Researcher: The target is the sulfate transporter/antisigma-factor antagonist STAS from Pseudomonadota: MAENKILHAVHDGVHVLRLLGDMRYPLSPSLDHFLQRLFSEVTPQGFVVDLTDTRSIDSTNLGLLVRIAKLMQRRGQPRVTIISNREEINEVLTCLGFDKVFNIVAHGGGEPLAGKALALEEANDVAMLDTLLKAHQTLMNLNEQNKDLFRDVVAMLEKEQADKSSAPNA

The starting nanobody, numbered sequentially along its chain, is: QVQLQESGGGLVQAGGSLRLSCAASGTSLSFDYMGWYRQAPGKERELVAGIEDFGGANYADSVKSRFTISRDNAKNTVYLQMNSLKPEDTAVYYCAAEGDGFPDDTYWGQGTQVTVSS

Backbone model:
């Protein structure tokens, strides 16, 4: 798969996101905006994230996956399932503690559903920085090990946010 | 330490309106989710409404279309506009806020009484 994109499908109230290729932070506004619209309009009955065609995924997009889990938990919905069968990806997920947040499985049990690509979203520097900061704060706060891993990058992002606005984070 | 302070409760006639406010103070925390719960005497606490930092809201079926939740992220304040109040809305209303963790730190207010007379 040469193209980096995110596909969305729905089957019987279960929402599936397939992340194709290299999931880098410029895609994160598209994912973030999609999640905000979705969870403002409906309550998914289940949620699956399919990483089987994912070559790499950065921390910003990983933080947004945790946000899906939080959104589902607040609505009393089932634990989010991640489908992931690549050792390198699975090592990252486990290192960050995703095995305690998600139901991680190697196989989805069938053919992928036809999906629709998410609308591409641009973000100005302020909005992008906000997305980066929130995603990393979410990862940092999953457990004590993650606090150490993300402390410095969160501090840097907070400083950048303060420098670009008249009102620092409070 | 974080403190949540509710205001706006009181006595109102059926069909009337009240607006509850809850402000967080103590430290500068960002909250992903803020909400209102209520507890009538002899009953369990139940969710009334919640709102995400991006504005996505969810409501109990019993209050849909009558209650509206909103928030001001800059002030760490959540509001509950309660219209067309019924005697069954009588309860202590509690503010709740959830932090960024998983499992998260959940913060609760002391509650504010809402009494709806017929």

Modeller: Every structure and binding effect here is computed, not measured.

Researcher: Does the S28→I + G101→T variant still hold onto the target as well as before?

Modeller: Yes, about as well in the prediction, so the starting design remains the running best. Binder position 28, in CDR1, makes no lasting contact either way. In CDR3, threonine keeps glycine's backbone hydrogen bond to target K70, though the binder's E98 loses its salt bridge to target R74.

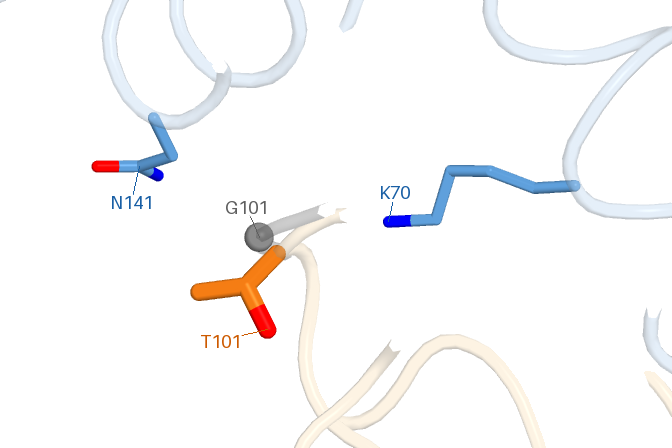
G101→T beside target K70 and N141, with the old residue gray, the new one orange and the target's residues blue. These views use one predicted model apiece and draw its polar contacts as dashes; some don't hold up in repeat predictions, and the text doesn't count them.

Researcher: Briefly: E52→P + F102→L and binding?

Modeller: Predicted to impair it severely. In CDR2, E52 lay against target L71 and formed salt bridges with R74 and R75, while F102 in CDR3 rested on target K70, Q73, V101 and L142. The variant cannot be placed reliably, and neither mutation can be blamed alone.

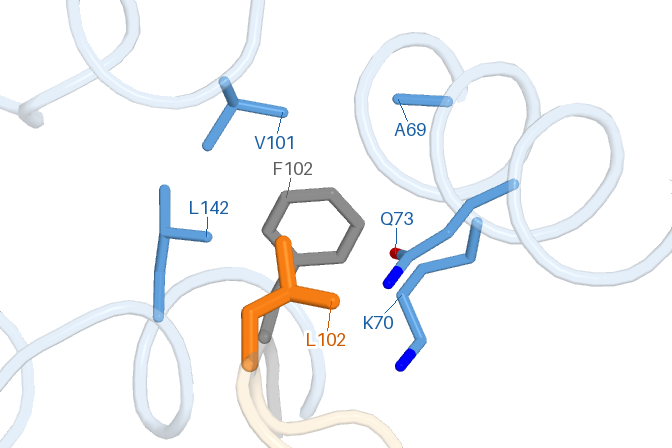
F102→L among target A69, K70, Q73, V101 and L142.

Researcher: Is complex formation favoured or disfavoured by D53→E + F102→Y?

Modeller: Strongly disfavoured, as modelled. Both look conservative: one lengthens the CDR2 acid that paired with target R67 and K134, and the other adds a hydroxyl to a packed ring. No dependable pose emerges to show which is responsible.

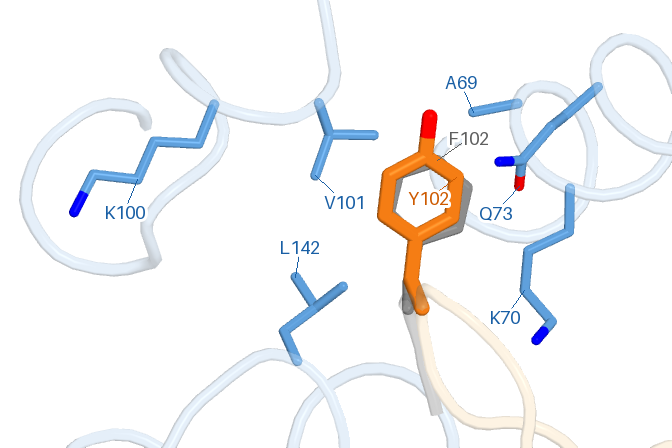
F102→Y among target A69, K70, Q73, V101 and L142.

Researcher: With E52→T alone, does the binder hold on as well?

Modeller: No, it is predicted to hold on far less well, and its placement becomes uncertain. Threonine is short and neutral, which suggests that target R74 and R75 need glutamate's reach, its charge or both.

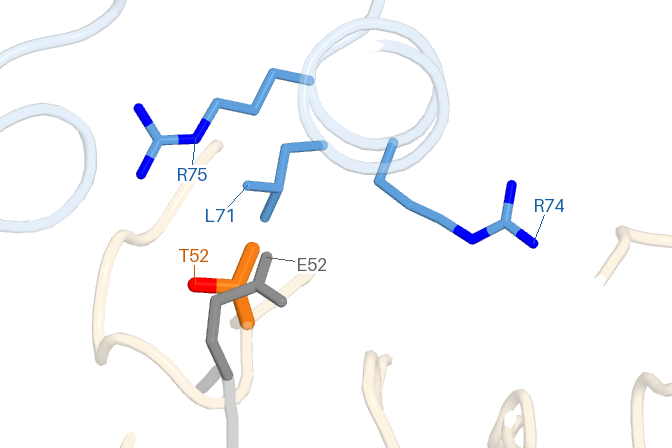
E52→T beside target L71, R74 and R75.

Researcher: What does F54→D do to binding?

Modeller: It impairs predicted binding. This CDR2 ring covered target Q36, F39 and L71, a largely nonpolar patch that probably suits a small acid poorly. The binder shifts, and D54 pairs with target K134 while lying near the like-charged D130. New contacts form elsewhere, but binder E52 and D53 lose their salt bridges to target R75 and R67, respectively.

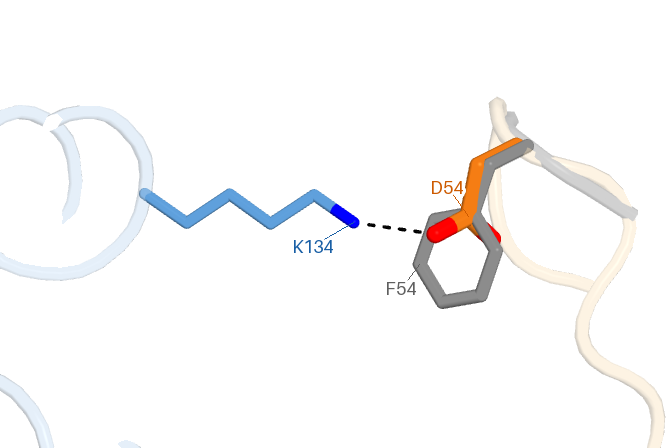
F54→D near target K134, with the old binder laid onto the new pose.

Researcher: Is the complex favoured or disfavoured by S30→N + D100→R?

Modeller: Favoured in the prediction, and both mutations enter the running best. In CDR1, position 30 gives up a glancing contact with target Q137. In CDR3, D100 offered a backbone hydrogen bond to target K70, whereas R100 lies along target K134 and Q137 and hydrogen-bonds to Q137. That reach may outweigh repulsion from K134, though this round does not separate the two mutations.

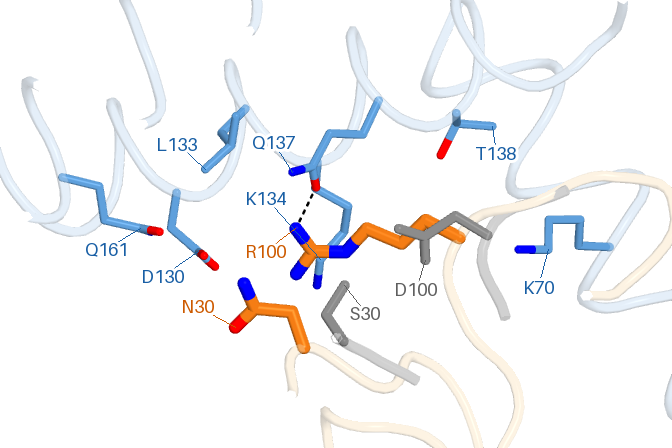
S30→N + D100→R with target residues including K70, K134 and Q137.

Researcher: Does the Y33→L variant hold on as well as that design?

Modeller: No, it is expected to hold on less well, so Y33 stays. Either residue at this CDR1 position touches target R74, and binder D104 even gains salt bridges to target K70 and R74. The contacts do not explain the loss, although an aromatic ring may suit arginine's flat charged group better.

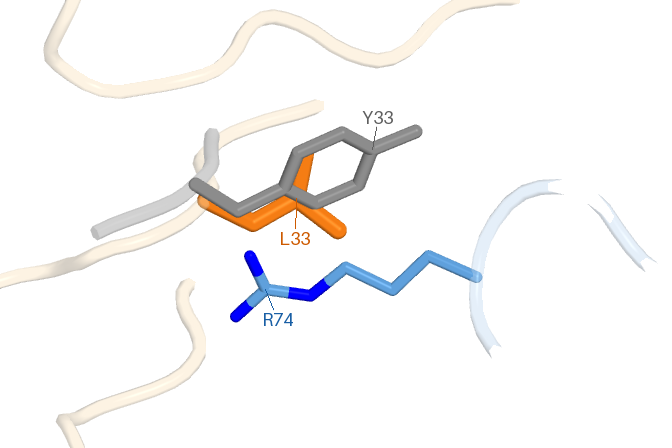
Y33→L beside target R74.

Researcher: Briefly: P103→I and binding?

Modeller: Predicted to improve it, and I103 is carried forward. Proline at this CDR3 position had no lasting contact. Isoleucine nestles against target N141, N143, E144 and K147 and makes a backbone-to-backbone hydrogen bond with N141, while binder D32 gains a salt bridge to target R74. Replacing proline frees the backbone and restores its amide hydrogen, which may help alongside the packing.

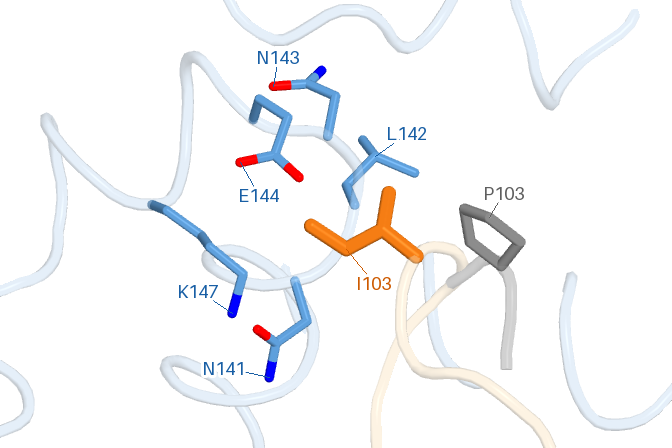
P103→I beside target N141, L142, N143, E144 and K147.

Researcher: Does G101→R + I103→T favour or disfavour the complex?

Modeller: It heavily disfavours the modelled complex. R101 trades glycine's hydrogen bond to target K70 for contact with N141, close to the positive K147. T103 loses isoleucine's contacts, and binder F54, R100 and F102 also lose interactions. Either mutation could be costly, and neither is kept.

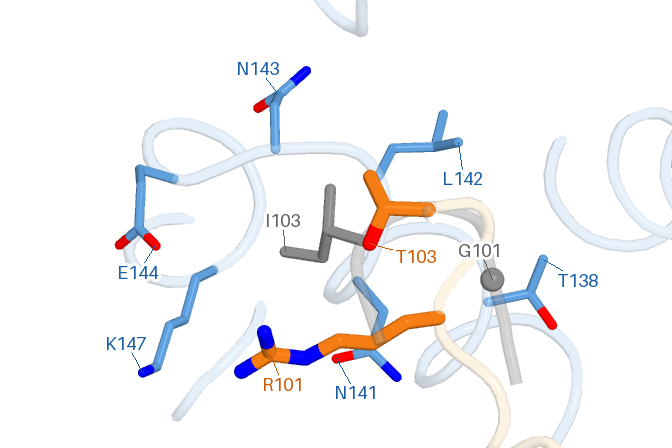
G101→R + I103→T with target residues including N141, E144 and K147.

Researcher: Does D53→N hold onto the target as well as the running best?

Modeller: Yes, about as well by prediction, though D53 stays. Its salt bridges to target R67 and K134 give way to a faint touch on R67. Around target R74, binder G99 gains a backbone hydrogen bond while D32 loses its salt bridge and E52 its packing. The charge at 53 appears dispensable.

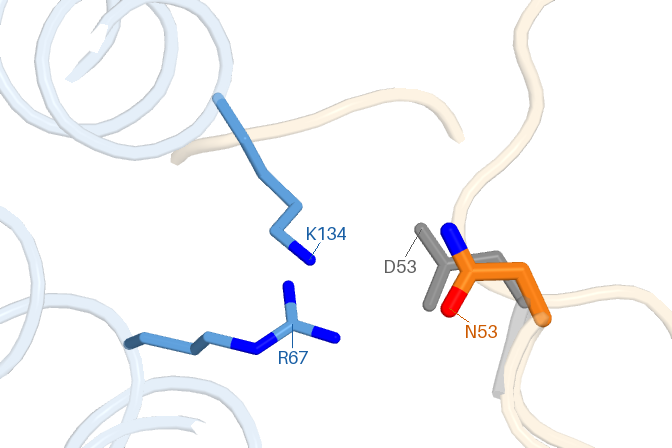
D53→N near target R67 and K134.

Researcher: How does I103→K affect binding?

Modeller: It impairs computed binding. Lysine fails to settle on the target patch from N141 to K147, and binder R100 and F102 lose their backbone hydrogen bonds to target N141. New contacts with target K70 apparently cannot compensate. Isoleucine's nonpolar bulk may help seat this whole stretch of CDR3.

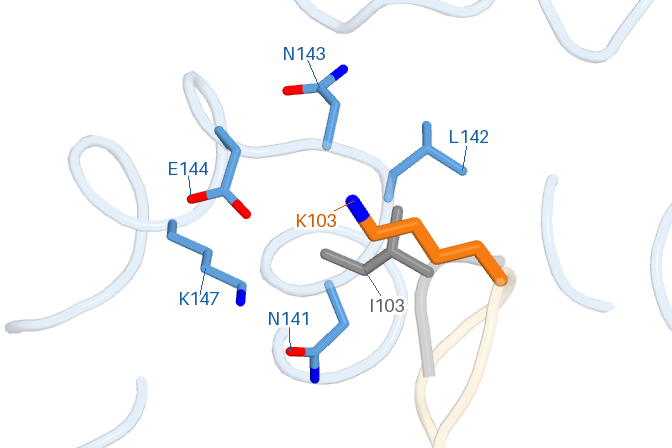
I103→K near target N141, L142, N143, E144 and K147.

Researcher: Is complex formation favoured or disfavoured by N58→E?

Modeller: Disfavoured, according to the prediction. N58 in CDR2 only grazed target R74, and glutamate finds no steady partner despite its complementary charge. Binder D32 swaps its salt bridge from target R74 to R67, and binder R100 comes near that same positive R67. These rearrangements may account for the loss.

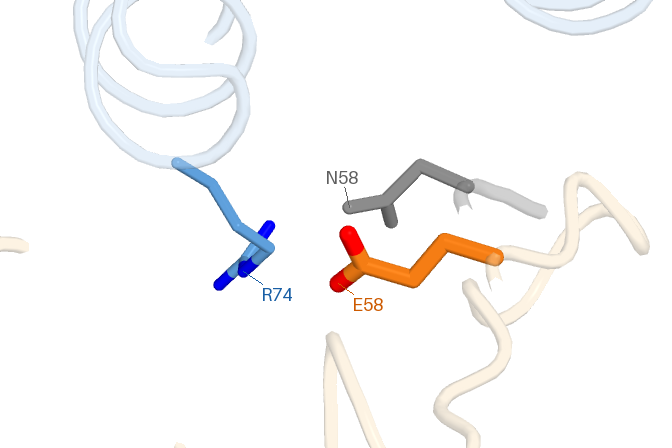
N58→E near target R74.

Researcher: Does the N58→H variant still hold on as well?

Modeller: Yes, and even better in the prediction, so it becomes the running best. Histidine rests against target R75, binder E52 moves its packing from target R74 to R75, and binder G99 gains a backbone hydrogen bond to target R74. A flat ring plausibly gives arginine a surface that asparagine and glutamate do not.

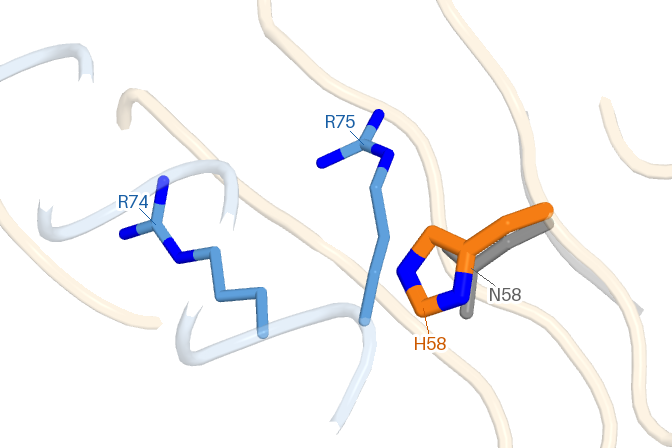
N58→H beside target R74 and R75.

Researcher: Briefly: F31→L and binding?

Modeller: Essentially no predicted effect, and F31 stays. Neither side chain at this CDR1 position engages the target steadily, which fits the result.

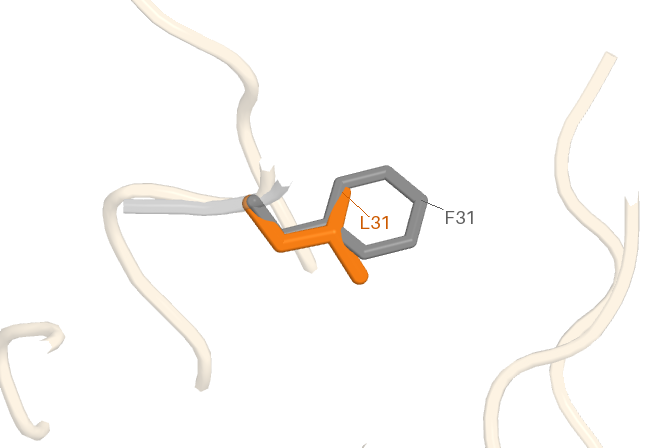
F31→L, with no target residue close enough to draw.

Researcher: Is the complex favoured or disfavoured by D53→G + G101→I?

Modeller: Strongly disfavoured, as computed. G53 loses the salt bridges to target R67 and K134. I101 loses the hydrogen bond to target K70 and merely brushes N141, while binder F102 comes away from target A69 and Q73. Since D53→N was tolerated, position 101 is suspect, but glycine at 53 could also loosen CDR2.

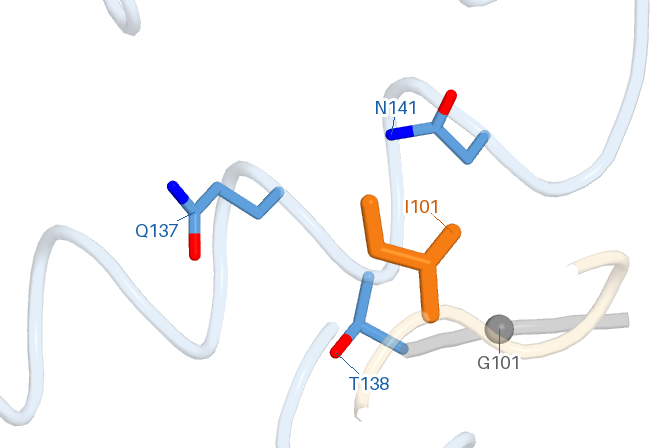
G101→I near target Q137, T138 and N141.

Researcher: With F54→K, does the binder hold on as well as before?

Modeller: No, its predicted hold is weaker. Lysine still touches target Q36 and pairs with D130, but it leaves F39, R67 and L71 and approaches the positive K134. With either charge faring worse here, the ring's packing seems worth more than a new salt bridge.

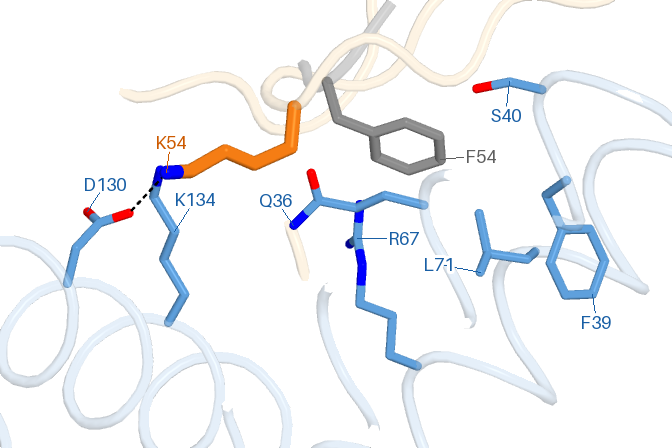
F54→K among target Q36, F39, R67, L71, D130 and K134.

Researcher: What does G101→W do to binding?

Modeller: It greatly impairs modelled binding. Tryptophan reaches target Q137 and N141, but the backbone hydrogen bond to K70 disappears. Binder G99 loses its bond to target R74, and F102 again leaves target A69 and Q73. Bulk here probably displaces the loop, whereas the smaller threonine was accommodated in the starting design.

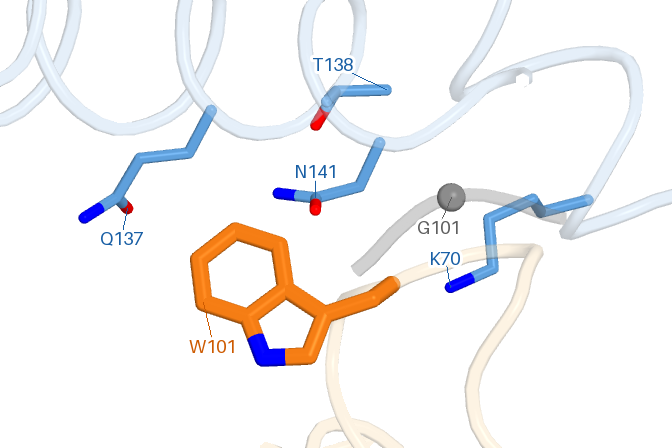
G101→W near target K70, Q137, T138 and N141.

Researcher: Which design comes out best overall?

Modeller: The one carrying S30→N + N58→H + D100→R + P103→I. It is predicted to bind far better than the start, with a confidently modelled interface. Its sequence is: QVQLQESGGGLVQAGGSLRLSCAASGTSLNFDYMGWYRQAPGKERELVAGIEDFGGAHYADSVKSRFTISRDNAKNTVYLQMNSLKPEDTAVYYCAAEGRGFIDDTYWGQGTQVTVSS

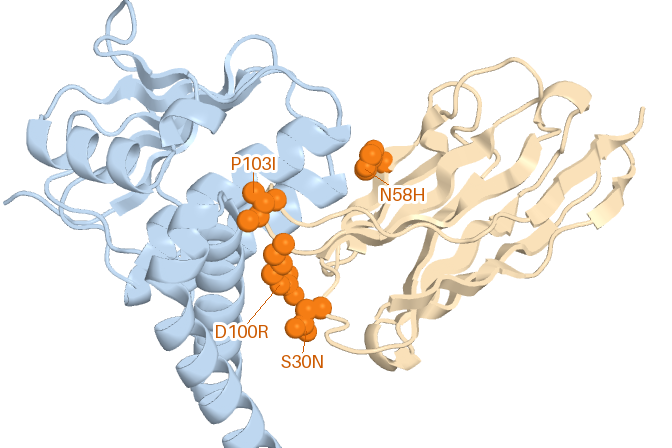
The final complex, with the target pale blue, the binder pale orange and the side chains that differ from the start as orange spheres.

Researcher: What does this target want from a binder?

Modeller: The predictions favour acids and flat rings around the target's basic helical surface at K70, R74 and R75. On the binder, that means glutamate at 52, tyrosine at 33 and histidine at 58, with phenylalanine at 54 covering target F39 and L71. Binder D32 and E98 also form salt bridges, though their importance is untested.

In CDR3, they favour a small residue at 101 that keeps its backbone bond to target K70, and isoleucine at 103 against target N141 and its neighbours. Binder F102 packs extensively and R100 reaches target Q137, although neither position was changed alone.

They argue against shortening binder E52, putting charge at 54, adding bulk at 101, or placing glutamate at 58 or lysine at 103. Opposite charges alone are a poor guide to predicted affinity here: the binder's E52 appears crucial, yet D53 can lose its salt bridges with little effect.